# Mutating a minibinder against a phage gp6-like head-tail connector protein

The target was the phage gp6-like head-tail connector protein from the Rhizobium/Agrobacterium group.

Target sequence: MWYAANAVAKDPDALAVPLADVKLRLSVDHSDDDGLLSDIVREATAYVESYCNIRLTPQTLTSQCDGFRDFRRLPDGPVFIGAIKEIGYVDQSGNPQTVDADSYGLQLDGLEASVVLKAGHVWPFPRFGERITVTVDAGYVDGIPYEIRAAIMARVASIYRGRENAPMGEWSDFDSLLINFRRGA

Starting binder: SVAREFIEDLIYQVEQGASRKNMRELVRQFGDVYGDDELVAELIRILNSTDDDDDDDELARKFAEVLEQVQ

Modelled complex:
Amino acid sequence: MWYAANAVAKDPDALAVPLADVKLRLSVDHSDDDGLLSDIVREATAYVESYCNIRLTPQTLTSQCDGFRDFRRLPDGPVFIGAIKEIGYVDQSGNPQTVDADSYGLQLDGLEASVVLKAGHVWPFPRFGERITVTVDAGYVDGIPYEIRAAIMARVASIYRGRENAPMGEWSDFDSLLINFRRGA
Amino acid sequence: SVAREFIEDLIYQVEQGASRKNMRELVRQFGDVYGDDELVAELIRILNSTDDDDDDDELARKFAEVLEQVQ
Repeated sequence: MWYAANAVAKDPDALAVPLADVKLRLSVDHSDDDGLLSDIVREATAYVESYCNIRLTPQTLTSQCDGFRDFRRLPDGPVFIGAIKEIGYVDQSGNPQTVDADSYGLQLDGLEASVVLKAGHVWPFPRFGERITVTVDAGYVDGIPYEIRAAIMARVASIYRGRENAPMGEWSDFDSLLINFRRGA
Repeated sequence: SVAREFIEDLIYQVEQGASRKNMRELVRQFGDVYGDDELVAELIRILNSTDDDDDDDELARKFAEVLEQVQ
């Protein structure tokens, strides 16, 4: 099984949708609400990431699993060719080791990914009870899909313009924009 | 058990196209750490009775038969 991932490199100030684009969409020509708008973008981003089980901004993650059989399905996404930075294990002497990068590859299938062994290679024999550690780059490096961007922008607009009233708009109103980016559990 | 986990890993590595040579080395490493000489001898015999061009399904099936006999 896979354990919870940890971000080892992530820009904490990165926005999935740039603030300038948000302000243009809302016709905001001042900076008084920049902090508020950025916070709303972060909230909308967190919702989408949870709903779709994805990372929207580029980040490096470290994830642990119980064994190489768990590589049939990676826990985080989206990932792309070249995303796997390192695979670490503990050898029979209790020493940390890395798997030779030339022995494996990334296989993509729709929104999912697996790590596969190249022909003629073998996975090592880790010490029993020790975890495998995978370091991977995840997120959209060339900007988020337009449907996700549209959902975030609509949510931000709904919250920003409705802030004097009870909450307006439900996330369920935007689920159709997200459904094709939702990774399975 | 450690032996069951190891055999399950061997079956997975057959599915991934691991070579008989490299799997024999893994089985020897298992024996060096855990002893289990009868299991090691049986796994090596199975690996030696097939070659890399044989059907991987048959190799995996033979390992699965051994797995059923391990506690």

All structures and effects on binding described here were computed, not measured.

## Round 1: Y34L

Y34L was predicted to diminish binding. The tyrosine, in the binder's second helix, had rested against target F125, whereas leucine found no lasting partner. Binder L26 also lost touch with target V122, and a new contact between binder S19 and target G120 evidently did not compensate. Leucine probably lacked the reach and flat face of the ring. The starting design remained the running best.

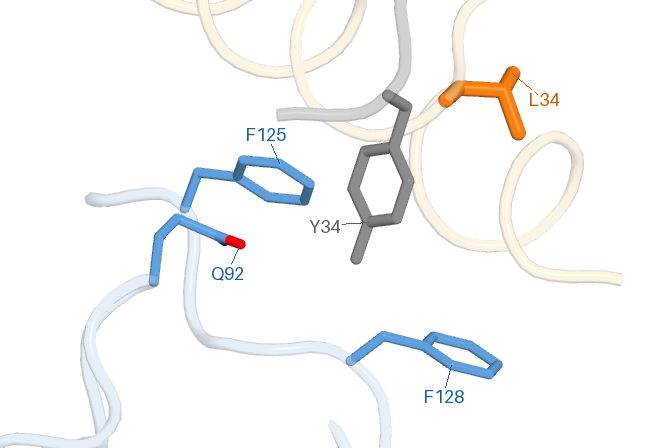
Y34L beside target Q92, F125 and F128, with the old side chain gray, the new one orange and the target's residues blue. Throughout, dashed lines are the polar contacts of just the one model drawn; only those that persist from model to model count as bonds in the text.

## Round 2: A18H/F30Y

With A18H/F30Y, predicted affinity fell sharply, and both mutations were dropped. A18, in the loop between the first two helices, had touched target V122, and F30, in the second helix, had leaned on target F125. The variant could not be placed reliably on the target. Either a bulky imidazole in the loop or a hydroxyl at a nonpolar contact could have been responsible.

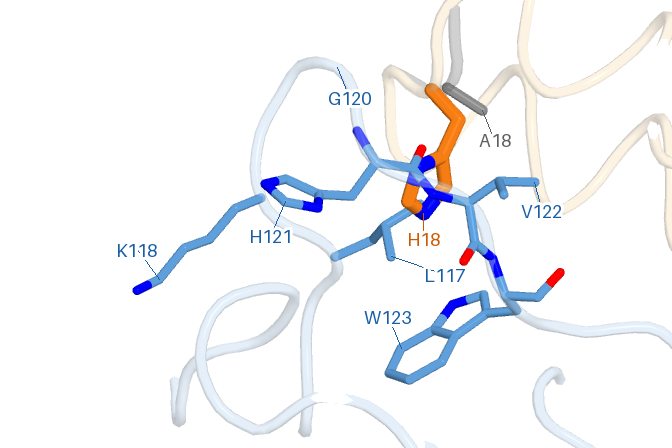
A18H, laid onto the earlier design's pose, with target L117, K118 and G120 to W123.

## Round 3: Q16K

The predicted effect of Q16K was negative, so glutamine stayed. At the end of the first helix, Q16 had lain against target L117 and hydrogen-bonded to its backbone. The lysine variant had no trustworthy pose, leaving the explanation tentative: lysine adds a positive charge and, unlike glutamine, cannot accept a hydrogen bond with its side chain.

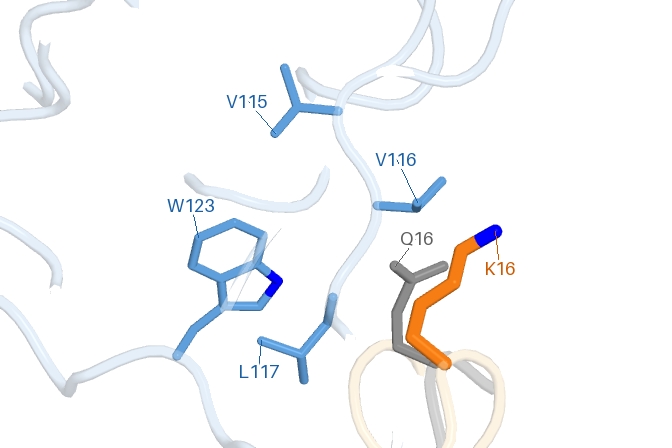
Q16K with target V115, V116, L117 and W123.

## Round 4: S1T/N22D

S1T/N22D left predicted affinity essentially unchanged and was not adopted. Neither residue at the binder's N-terminus engaged the target. In the second helix, D22 still touched target V122 but lost asparagine's hydrogen bond to the G120 backbone, as expected of a side chain with no donor. Binder G17 also lost its backbone bond to G120, and binder Q13 its contact with V122. These interactions appeared dispensable here.

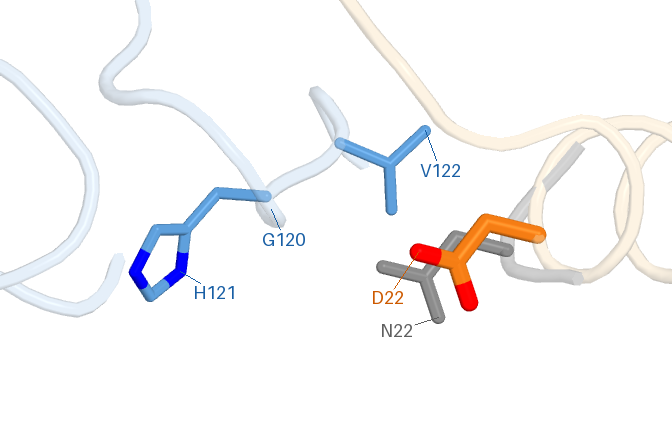
N22D next to target G120, H121 and V122.

## Round 5: F30H/Y34T

F30H/Y34T was predicted to diminish binding severely and was discarded. Both original rings had projected from the second helix onto target F125, and without them no dependable pose emerged. A more polar ring and a short threonine would plausibly cover that phenylalanine poorly, although their separate costs could not be told apart.

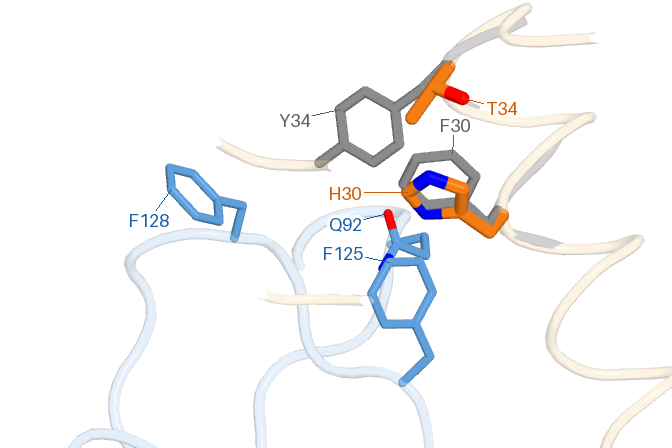
F30H/Y34T with target Q92, F125 and F128.

## Round 6: V33H

The predicted effect of V33H was neutral, and valine was retained. Histidine, near the end of the second helix, lay against target Q92 just as valine had, while binder Y34 picked up a hydrogen bond to the same glutamine. This polar neighbour seemed to tolerate an imidazole without rewarding it.

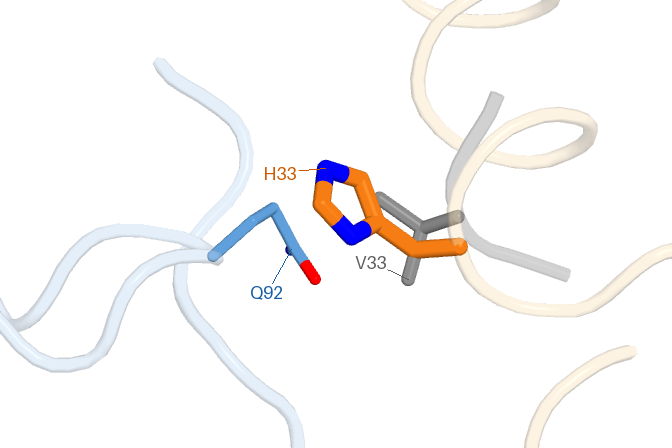
V33H alongside target Q92.

## Round 7: V33L

Predicted affinity fell with V33L, leaving the running best as it was. Leucine preserved the contact with target Q92 and also reached target F125, so the contacts did not explain the loss. Size alone was an unlikely cause, since histidine had been tolerated.

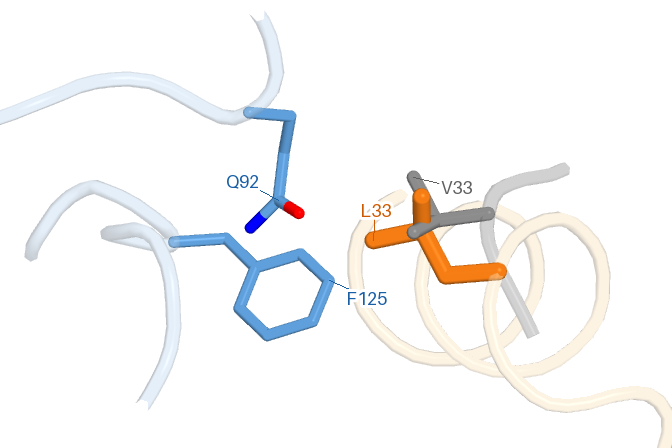
V33L with target Q92 and F125.

## Round 8: Q29D

Q29D made little difference to predicted binding and was not kept. Glutamine had reached target F125 from the second helix, but the shorter aspartate made no persistent contact. Binder Y34 traded F125 for a hydrogen bond to target Q92, while binder V2 moved against F125. That rearrangement may have offset what was lost.

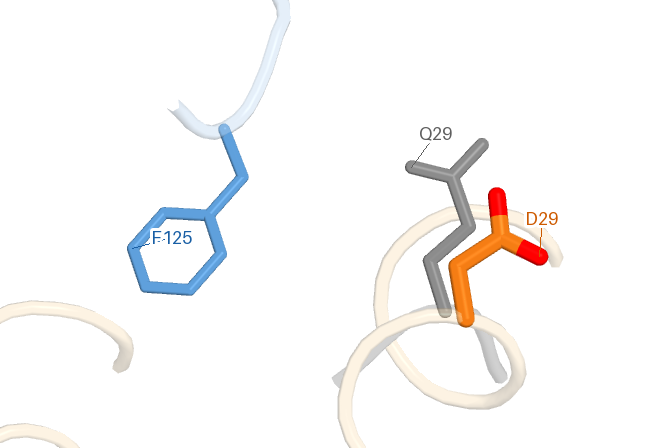
Q29D and target F125.

## Round 9: F6Y

For F6Y, the predicted effect was strongly negative, and phenylalanine stayed. F6 had met target F125 from the first helix, and adding a single hydroxyl left the binder without a convincing pose. The ring tip probably occupied a snug, nonpolar space where an oxygen would either clash or be buried without a partner.

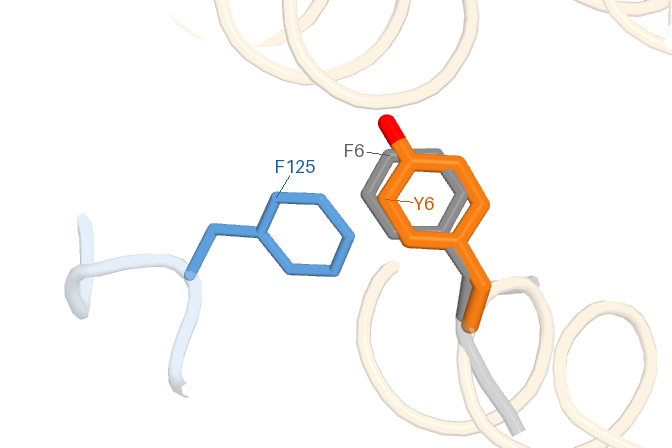
F6Y beside target F125.

## Round 10: V2P/Q29E

V2P/Q29E was predicted to boost binding and became the running best. Proline took over valine's contact with target F128, and glutamate lay against target F125 as glutamine had, so the contacts offered no clear explanation. Proline often suits the first turn of a helix, and glutamate keeps glutamine's length while adding charge, but neither mutation could be credited alone.

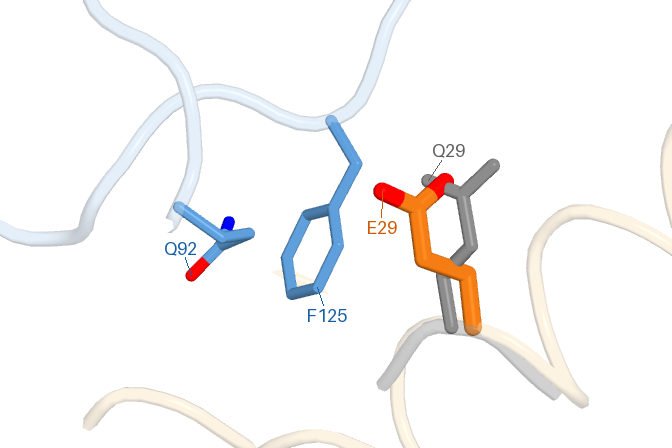
Q29E with target Q92 and F125.

## Round 11: E5D/V33G

Predicted affinity fell steeply with E5D/V33G, which was rejected. In the first helix, D5 preserved glutamate's salt bridge to target R69 and its contact with target F128. G33, however, gave up valine's contacts, which in the running best included both target Q92 and F125. Binder E29 gained a contact with Q92, and binder Y34 a hydrogen bond to the F128 backbone. Lost packing at position 33 was a plausible cause, though both substitutions also tend to weaken helices.

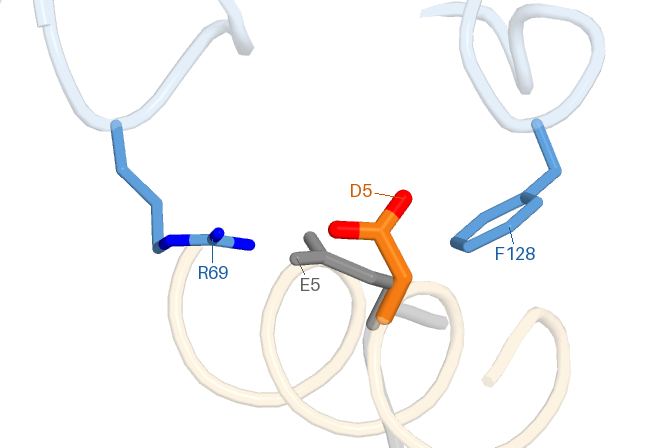
E5D with target R69 and F128.

## Round 12: L26F

L26F was predicted to diminish binding greatly, so leucine remained. From the second helix, L26 had pressed against target V122, whereas the phenylalanine variant could not be positioned with confidence. A larger, rigid ring probably did not fit between the helix and this target loop.

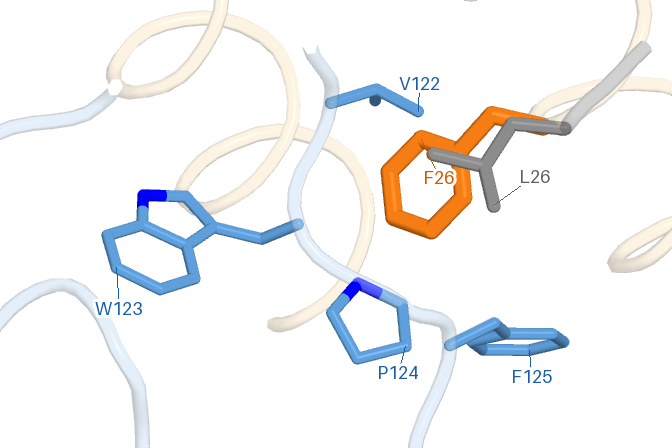
L26F facing target V122, W123, P124 and F125.

## Round 13: D9E/E29D

The predicted effect of D9E/E29D was negative, and the pair was set aside. E9, in the first helix, kept aspartate's salt bridge to target R69, added packing against target G67, F68 and R69, and hydrogen-bonded to the F68 backbone. D29 lost glutamate's contact with target F125. Aspartate had been harmless in place of Q29, but here it may have undone part of the round 10 gain. Alternatively, the longer E9 may have crowded its site.

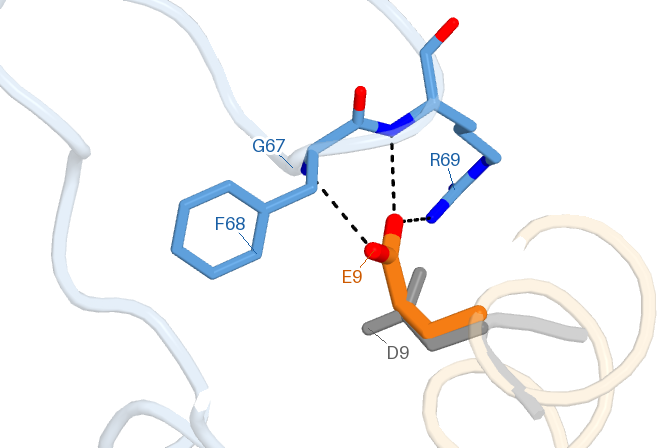
D9E with target G67, F68 and R69.

## Round 14: L26I

With L26I, predicted affinity fell, and leucine was again retained. Where leucine had sat against target V122, isoleucine only grazed target V122, W123 and F125. Together with the phenylalanine result, this suggested that the site needed leucine's particular shape as well as its hydrophobicity.

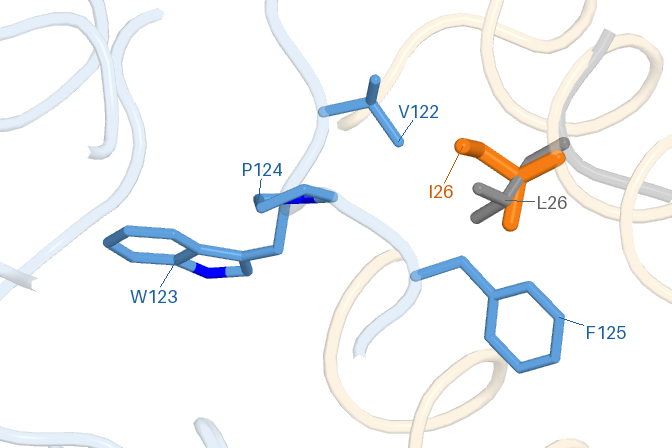
L26I facing target V122, W123, P124 and F125.

## Round 15: E8L

E8L was predicted to boost binding and was carried into the running best. Glutamate, in the first helix, had both lain along target R69 and formed a salt bridge with it. Leucine kept only the packing, and the backbone of binder E5 gained a hydrogen bond to R69. With binder E5 and D9 already pairing with the arginine, a nonpolar cover for its side chain was probably worth more than another carboxylate.

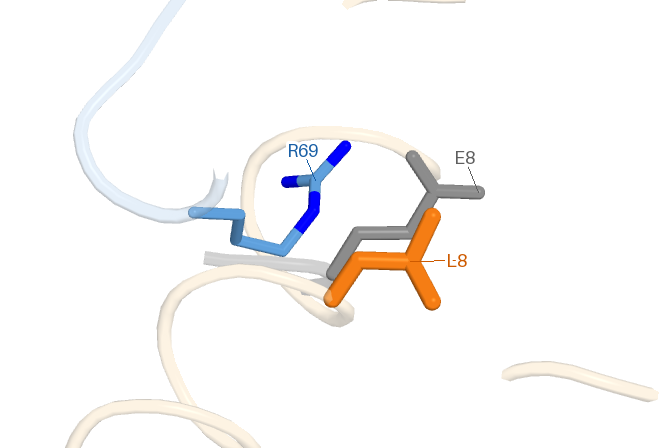
E8L against target R69.

## Round 16: Y12L/Q13N

Predicted affinity rose substantially with Y12L/Q13N, making it the new running best. L12 retained tyrosine's contacts with target F68, R69 and W123 but no longer reached target R72. N13, like glutamine, touched target V122 and W123 and hydrogen-bonded to the W123 backbone.

Nearby, binder Q16 gained a contact with target V116, and binder A18 with V122. The salt bridge from binder E15 to R72 disappeared, as did the bond from the binder E5 backbone to R69. The smaller side chains may have let the first helix settle closer to the target, but their individual contributions were not resolved.

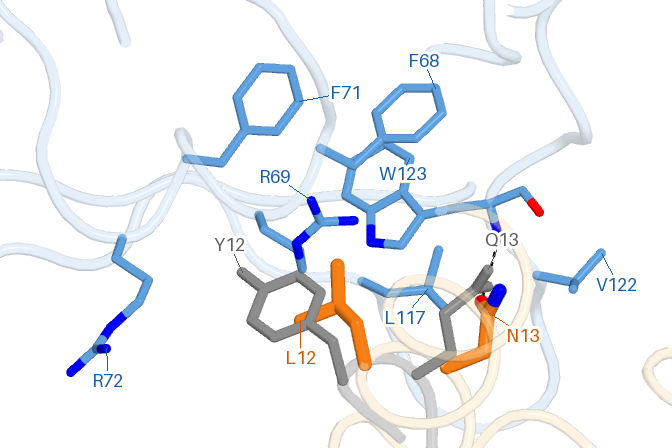
Y12L/Q13N among target F68, R69, F71, R72, L117, V122 and W123.

## Round 17: P2V/N22L

P2V/N22L had no appreciable predicted effect and was not adopted. Valine touched target F128 as proline had. L22 lost asparagine's hydrogen bond to the target G120 backbone but lay against target H121 and V122. Binder S19 gained a contact with G120 and a backbone bond to H121, and binder E29 reached target Q92. As in round 4, the asparagine's hydrogen bond seemed replaceable.

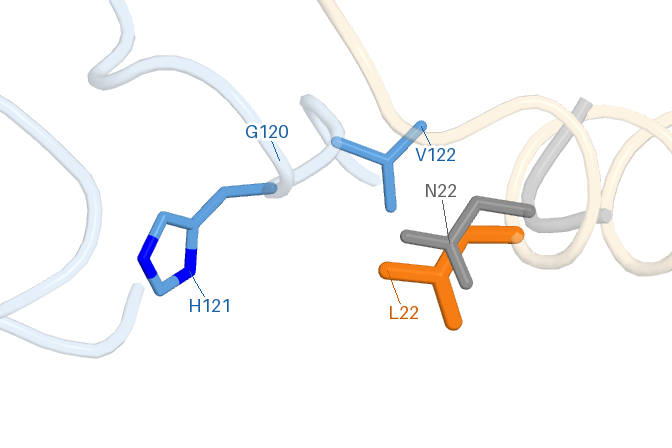
N22L next to target G120, H121 and V122.

## Round 18: Q16E

Predicted affinity held steady with Q16E, and glutamine was kept. Glutamate lost the contact with target V116 but still lay against target L117 and hydrogen-bonded to its backbone and to target W123. Glutamine and glutamate both offer an accepting oxygen, which lysine lacks, and this may explain their different fates.

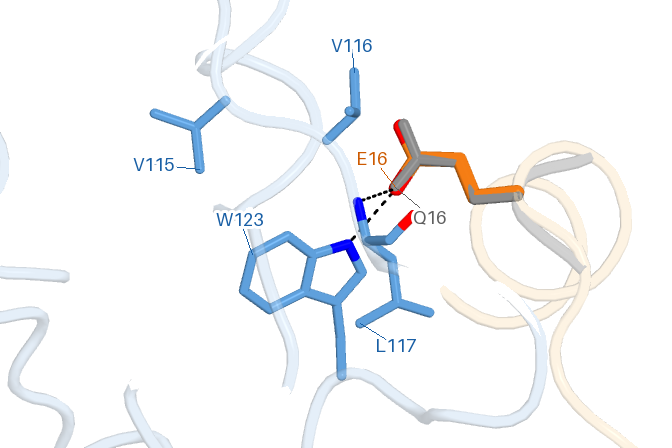
Q16E with target V115, V116, L117 and W123.

## The best design

The best design came from round 16 and carried V2P/E8L/Y12L/Q13N/Q29E. It was predicted to bind far better than the starting binder, and its interface was modelled with confidence.

Final binder: SPAREFILDLILNVEQGASRKNMRELVREFGDVYGDDELVAELIRILNSTDDDDDDDELARKFAEVLEQVQ

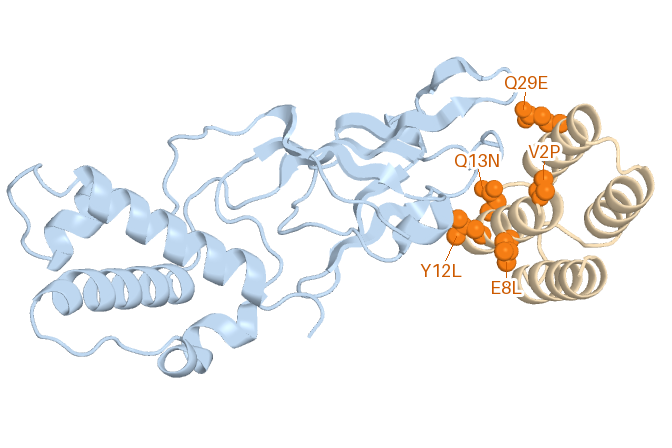
The final complex, with the target pale blue, the binder pale orange and the side chains that differ from the start as orange spheres.

## What this target wants from a binder

The predictions favored a closely fitted, nonpolar cover for the target loop from V122 to F125. Binder F6, F30 and Y34 gathered around F125, while L26 lay along V122, P124 and F125. Phenylalanine was preferred over tyrosine at position 6, tyrosine over leucine at 34, and leucine over both phenylalanine and isoleucine at 26. F30 and the small A18 also looked worth keeping, though they were only changed in pairs.

At target R69, the favored arrangement combined acidic binder residues E5 and D9 with a nonpolar L8. The largest predicted gain came from the compact pair L12 and N13, with leucine against target F68, R69 and W123 and asparagine bonded to the W123 backbone. Binder position 16 suited glutamine or glutamate, which could hydrogen-bond to target L117 and W123.

The edges were more forgiving. Binder position 22 accepted aspartate or leucine in paired mutations, position 33 accepted histidine, and P2 and E29 were favored together. The predictions argued against lysine at 16, leucine at 33, and combinations that stripped side-chain cover from target F125. They also gave no reason to chase extra contacts for their own sake, since several variants gained them without any rise in predicted affinity.